Review of a minibinder against a LysR-type helix-turn-helix domain

The target was an HTH lysR-type domain-containing protein from Eubacteriales, and the sequence used may be just one domain of it.

Target sequence: MTIQQIQYFLMAAEKMSFTETAKVMYVSQPAVSRQISLLEEEIGLELFRRNKSTLQLTGAGERLVAFFSKTFQEYREIRNELKTDAHKLSGVVTLGSTAVG

Starting design, a 77-residue minibinder: SLDNYKVDSFEKERGSSATSYLITISGNNIEVAGWQYEDGTYMYLIHLVNTGEDHEVESKVELSDKEVIRAVKRALQ

Predicted starting complex, target first:
């Protein structure tokens, strides 16, 4: 399971179109389909239903959209906090003037 | 003529929801995804990497490897 596979999955769930996902991600539609299929194989569940007129999420797909979207948002928030904290810690700290522990 | 097309390489990967093909024919790079719709119909999306063209082939039955190669050769014409 790769971050890229999850990103393709989340974009496909947003666009409800593998063709539009391919356009946004600057890849071919077969590449998107391959990565989605590999993700489904690893999870052991289908995440999309493919109808001629529509692409639909399965129940598992809906649950995993919610999970991965929230997880990535939380990861980005933590990463930004750590970058801010690292910037703050790496900034000039004069001993005694910032003894706010 | 389809006889003028030489298959240089053929790689196939069957996944749970789609089959991927990576094919090189006469110096052309081709990517194919095959899948089955809910109604049982098969779709093969053929992407010609060198030109950016896409071609679709629907079938009531799953295509054999030979039939996929033939469809790709027809898309190259």
């Amino acid at each position: 399971m790769t971050i890229q596979q999850i990103q393709y999955f989340l974009m496909a769930a947003e666009k409800m179109s593998f063709t539009e996902t391919a356009k946004v991600m600057y890849v071919s539609q077969p590449a998107v389909s391959r990565q989605i299929s590999l993700l489904e194989e690893e999870i052991g569940l289908e995440l999309f239903r493919r109808n001629k007129s529509t692409l639909q999420l399965t129940g598992a797909g809906e649950r995993l959209v919610a999970f991965f979207s929230k997880t990535f948002q939380e990861y980005r928030e933590i990463r930004n906090e750590l970058k801010t904290d690292a910037h703050k810690l790496s900034g000039v700290v004069t001993l005694g003037s910032t003894a706010v522990g | 003529s389809l006889d003028n097309y030489k298959v240089d390489s053929f790689e196939k990967e069957r996944g749970s929801s789609a089959t991927s093909y990576l094919i090189t024919i006469s110096g052309n790079n081709i990517e194919v995804a095959g899948w089955q719709y809910e109604d049982g119909t098969y779709m093969y999306l053929i992407h010609l990497v060198n030109t950016g063209e896409d071609h679709e082939v629907e079938s009531k039955v799953e295509l054999s490897d030979k039939e996929v190669i033939r469809a790709v050769k027809r898309a190259l014409q």

The site ran from the target's Ser28 along a helix bearing Pro30, Arg34, Ser37 and Glu41 to a basic stretch around Arg50. The binder faced it with several strands and their loops. All structures and binding outcomes here were computed, and none was measured in an experiment. Each mutant was built on the current lead, initially the starting design, and compared with it.

Mutant E13D was predicted to behave as a weaker binder. Glu13, on the binder's first strand, had formed a salt bridge with the target's Arg34, and the mutant found no reliable pose. Aspartate keeps the charge but is a carbon shorter, so reach probably mattered.

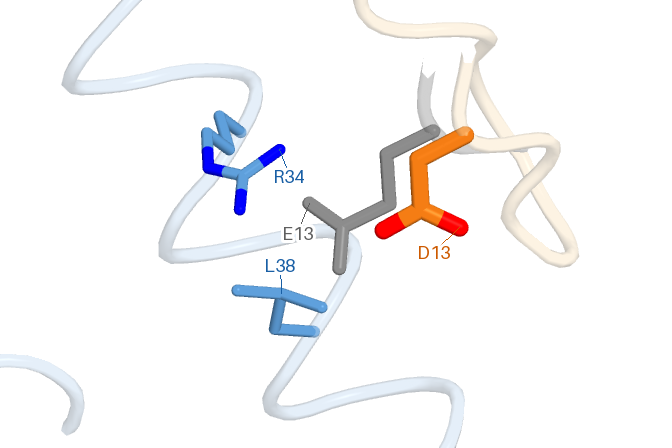
E13D near the target's Arg34 and Leu38, with the old side chain gray, the new one orange and target residues blue. In every panel, a dashed line is a polar contact in that particular model; the description keeps to bonds found in a majority of the models.

The E31Y mutant showed sharply reduced binding in the prediction. Glu31, on the binder's third strand, had hydrogen-bonded to the target's Ser28 and rested against Pro30. With tyrosine the complex could not be placed with confidence, perhaps because the ring was too bulky to serve the same role.

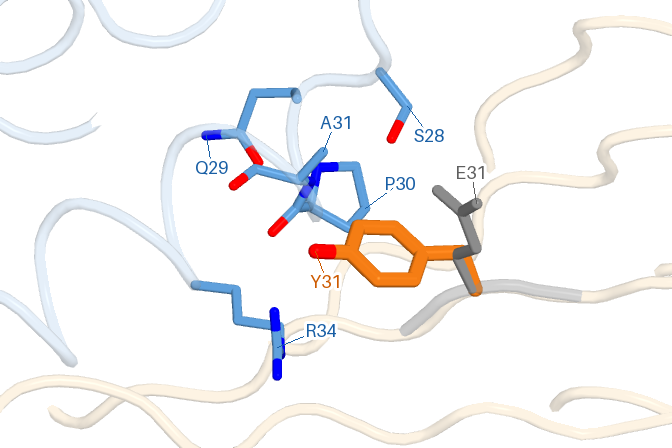
E31Y laid onto the earlier design's pose, with the target's Ser28, Gln29, Pro30, Ala31 and Arg34.

After W35E, the predicted affinity was higher. Trp35, on the third strand, had simply leaned on the target's Arg50. Glutamate kept that packing and added a salt bridge to Arg50 and a hydrogen bond to the target's Ser33. These gains apparently outweighed the binder's Thr41 letting go of the target's Lys52, and the binder's Glu38 nearing the target's like-charged Glu46. This mutant became the current lead.

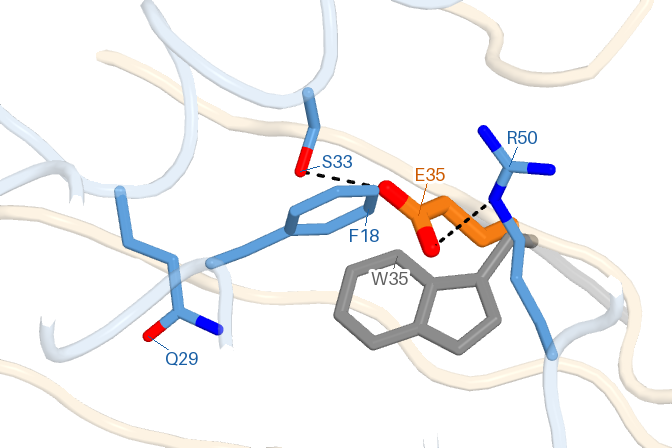
W35E with the target's Phe18, Gln29, Ser33 and Arg50.

S16T did essentially nothing to modelled binding. The binder's loop residue Ser16 had hydrogen-bonded with the target's Ser37 and Glu41 and lain against the latter. Threonine rearranged those bonds somewhat and also touched the target's Glu40, but the current lead stayed in place.

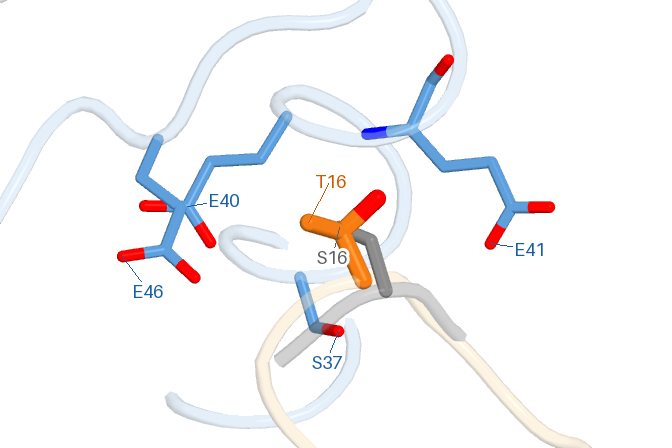
S16T with the target's Ser37, Glu40, Glu41 and Glu46.

The sequence containing A18N was expected to bind far more loosely. Ala18, in the same binder loop, had made a backbone hydrogen bond to the target's Ser37. Asparagine bonded to the target's Ser33 and Ser37, but the binder's Ser16 lost its bonds to Ser37 and its packing against Glu41. The larger side chain seemed to unseat the loop.

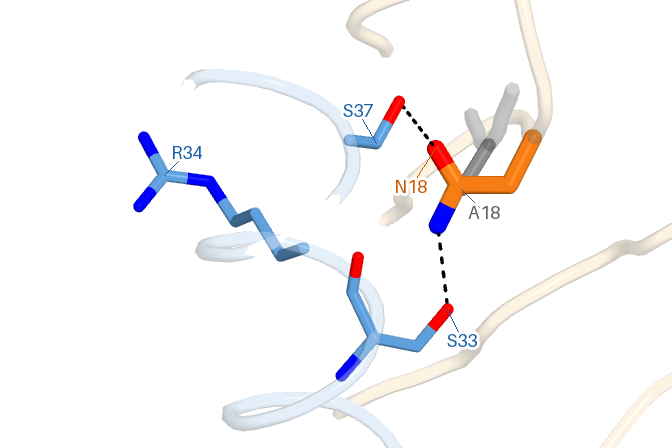
A18N with the target's Ser33, Arg34 and Ser37.

With E31A, computed binding deteriorated. Alanine still touched the target's Pro30 but could not make the glutamate's hydrogen bond to Ser28. Since a small residue also fell short, bulk alone was unlikely to explain the tyrosine result.

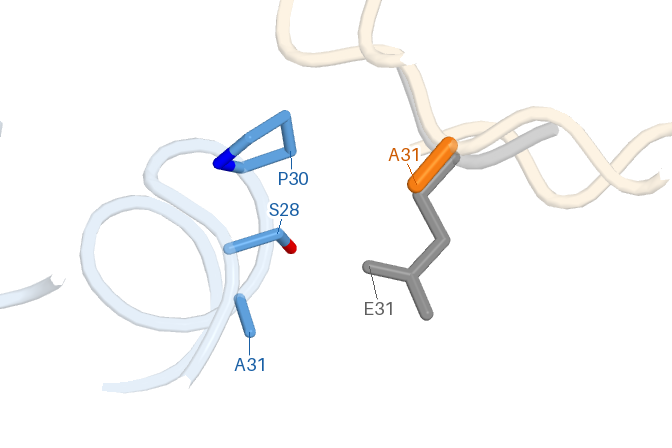
E31A with the target's Ser28, Pro30 and Ala31.

Mutant E13W behaved as a poorer binder in the model. The salt bridge to the target's Arg34 vanished, tryptophan made no lasting contact in its place, and the binder's Glu31 slipped off the target's Pro30. Aromatic rings can stack on arginine, but this one did not settle there.

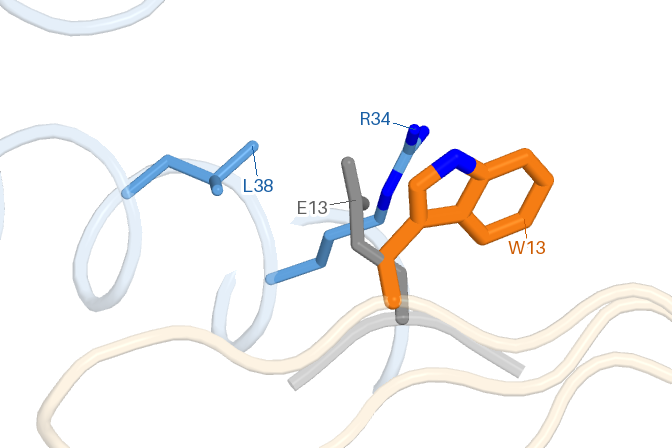
E13W with the target's Arg34 and Leu38.

The E35N mutant showed a large drop in predicted binding. Asparagine still hydrogen-bonded to the target's Ser33 and lay against Arg50, but offered that arginine a neutral hydrogen bond in place of a salt bridge. Taken with the original tryptophan, this suggested that glutamate's charge, perhaps helped by its length, was the valuable feature.

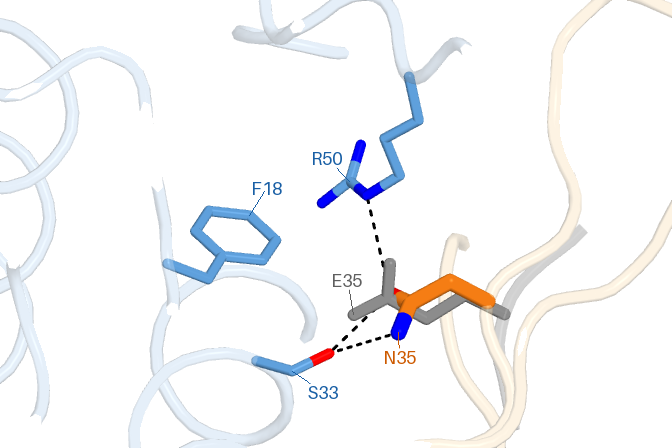
E35N with the target's Phe18, Ser33 and Arg50.

After L45E, the computed affinity was about the same. The binder's Leu45, on the fourth strand, had rested against the target's Gln29, and glutamate did likewise. The position evidently tolerated a charge, and the swap was not kept.

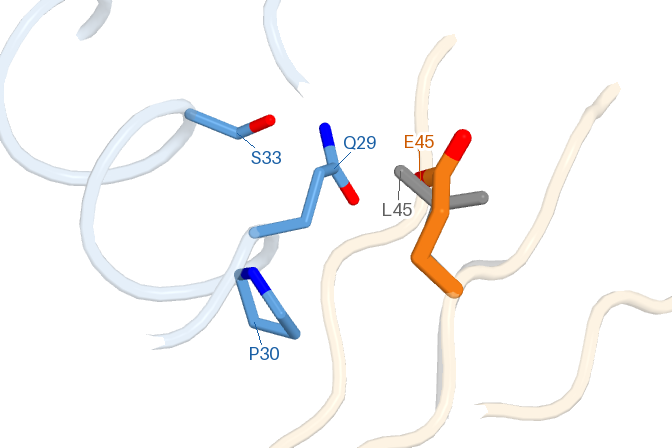
L45E with the target's Gln29, Pro30 and Ser33.

S20N reduced the predicted binding. Ser20, on the binder's second strand, had sat against the target's Arg34, as did asparagine. The contacts did not explain the loss, though space beside the arginine may have been tight.

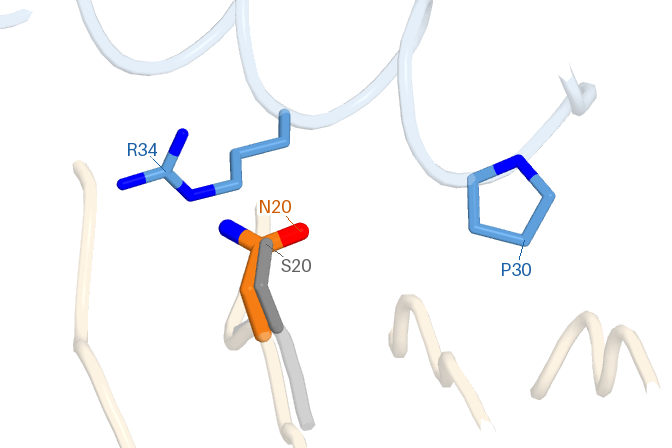
S20N with the target's Pro30 and Arg34.

The sequence containing H47Q bound much more loosely in the model. Glutamine, like the binder's His47 on the fourth strand, touched the target's Ser28 and Pro30, and the binder's Glu13 gained a contact with the target's Leu38. Nothing there accounted for the drop, but a flat ring may fit against proline better than a flexible amide does.

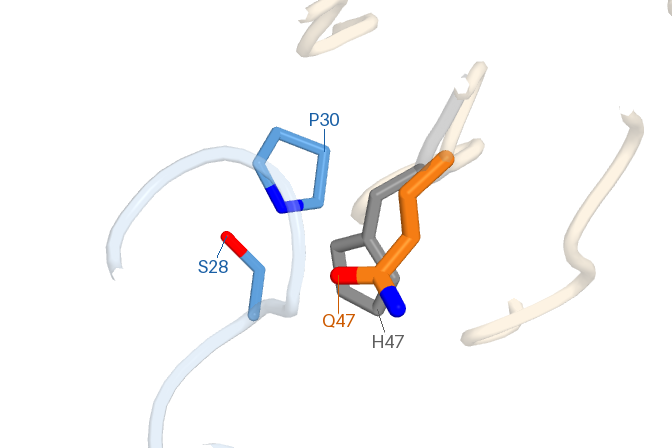
H47Q with the target's Ser28 and Pro30.

With E13Y, expected binding declined. Like tryptophan, tyrosine gave up the salt bridge to the target's Arg34 and found no stable partner. The swaps at this position together pointed to a need for both negative charge and reach.

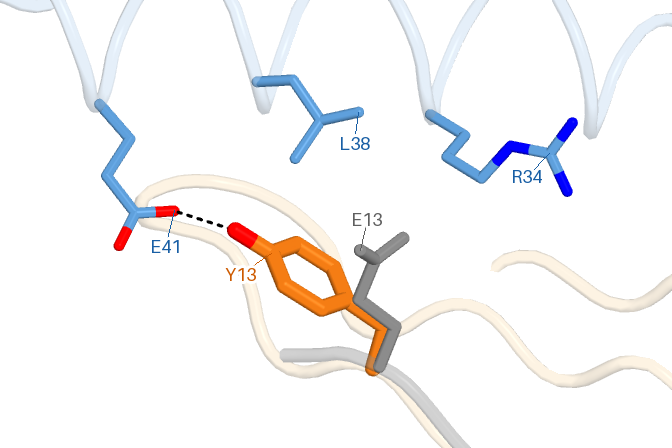
E13Y with the target's Arg34, Leu38 and Glu41.

Mutant E31I was predicted to be a severely compromised binder, and no trustworthy pose emerged. Isoleucine is branched and nonpolar, and could not replace the hydrogen bond to the target's Ser28. Its shape may also have fitted badly beside Pro30, since the smaller alanine cost less.

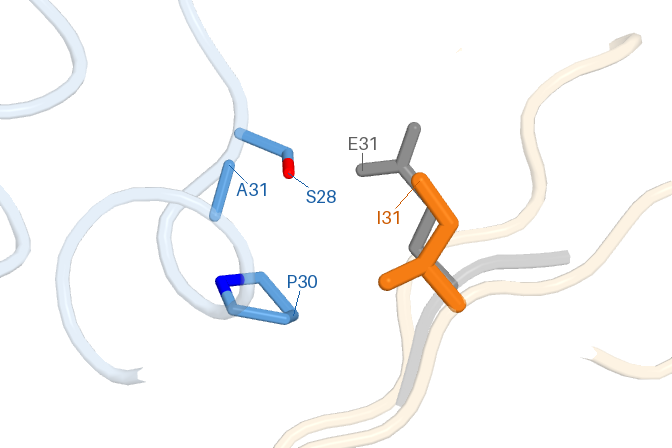
E31I with the target's Ser28, Pro30 and Ala31.

The E38K mutant showed weaker modelled binding. Lysine in this binder loop turned the like-charge approach to the target's Glu46 into a salt bridge, and kept the contact with Arg49 and the backbone pairing with Arg50. However, it lost the packing against the target's Asn51. It also put a positive charge beside those arginines, which may have cost more than the new bridge returned.

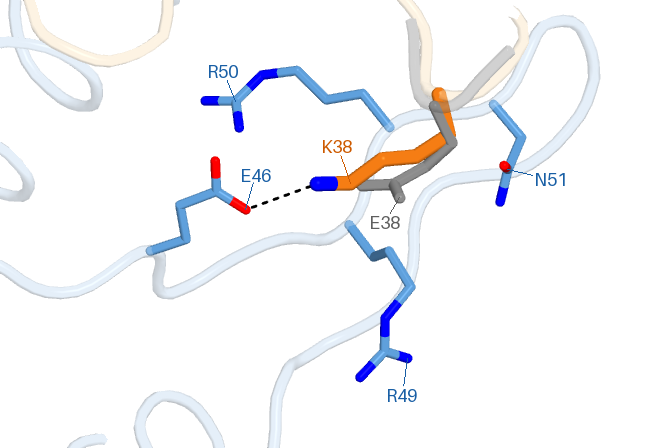
E38K with the target's Glu46, Arg49, Arg50 and Asn51.

After A33R, the predicted affinity was far lower, and the pose became uncertain. The binder's Ala33, on the third strand, had packed against the target's Pro30. A long, positive side chain probably had no room there and may have been repelled by the target's Arg34.

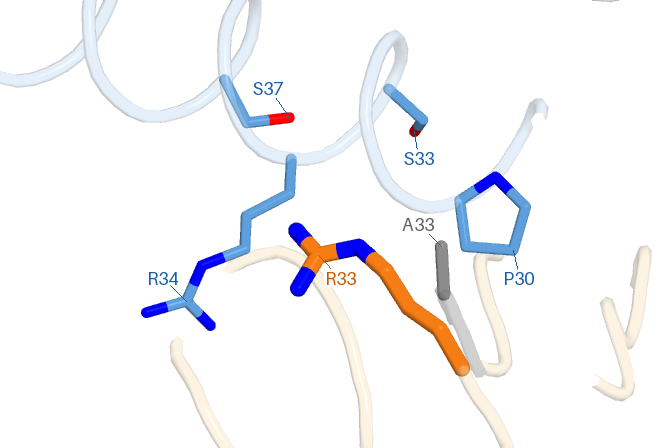
A33R with the target's Pro30, Ser33, Arg34 and Ser37.

S16F improved the computed binding. Phenylalanine gave up the serine's side-chain hydrogen bonds but kept the backbone bond to the target's Ser37. Its ring spread across the target's Glu40, Glu41, Gly44, Leu45 and Glu46, while the binder's Ala18 gained packing against the target's Ser33. The gain likely came from covering surface that serine and threonine were too small to reach. This mutant became the current lead.

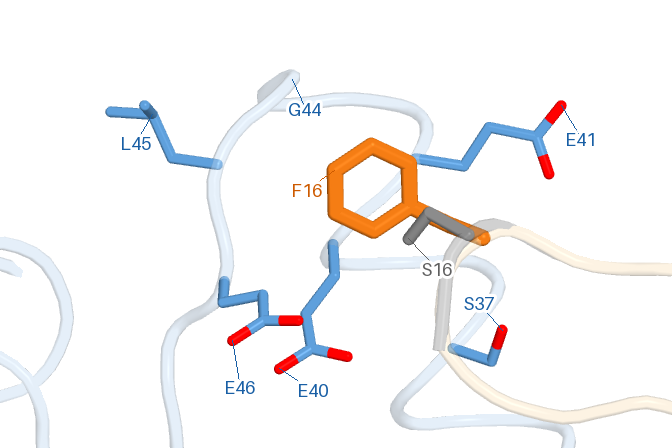
S16F with the target's Ser37, Glu40, Glu41, Gly44, Leu45 and Glu46.

The sequence containing L45F was predicted to bind more tightly, and the swap was kept. Phenylalanine lay against the target's Gln29, just as leucine and glutamate had, so no new partner explained the gain. A broad ring may simply have covered the glutamine better.

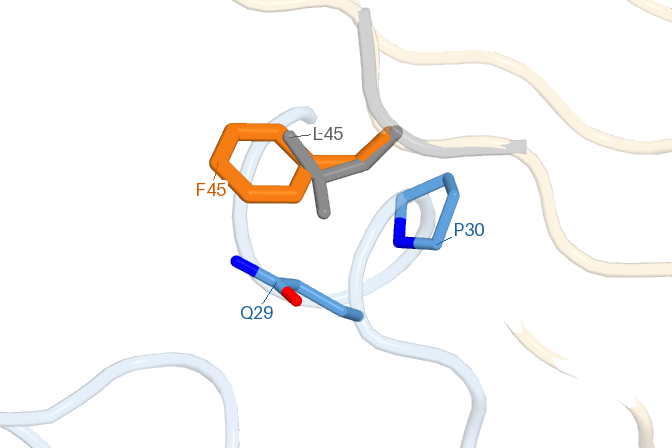
L45F with the target's Gln29 and Pro30.

The best design overall was S16F+W35E+L45F, which had a confidently modelled interface and was predicted to bind far better than the starting design.

Final sequence: SLDNYKVDSFEKERGFSATSYLITISGNNIEVAGEQYEDGTYMYFIHLVNTGEDHEVESKVELSDKEVIRAVKRALQ

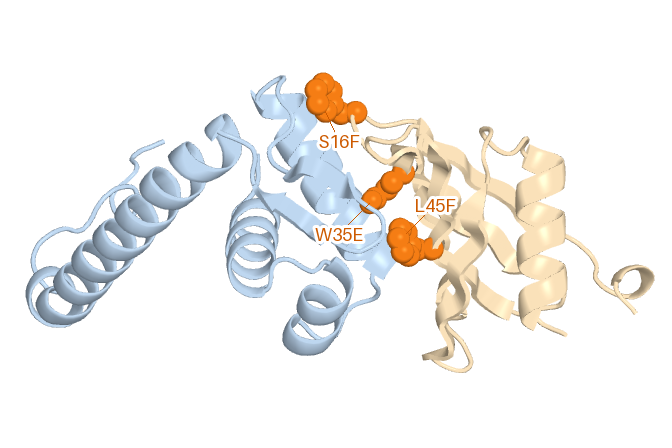
The whole final complex, with the target pale blue, the binder pale orange and the side chains that differ from the start as orange spheres.

For this target, the predictions favored glutamates at binder positions 13 and 35, paired with the target's Arg34 and Arg50, and another at 31 to bond with Ser28. They favored phenylalanine at binder position 16, over the target's Glu40 to Glu46, and at 45, against Gln29. They also favored keeping the binder's His47 and Ala33 against the target's Pro30, and small residues at 18 and 20 along the helix. The binder's Ser17, Tyr37 and Glu58 contributed contacts but were never varied.

The predictions argued against shortening or neutralizing the key glutamates, enlarging the small residues, and placing a positive charge at binder position 33 or 38. A new hydrogen bond or salt bridge was no guarantee of better predicted binding when neighboring contacts were lost with it.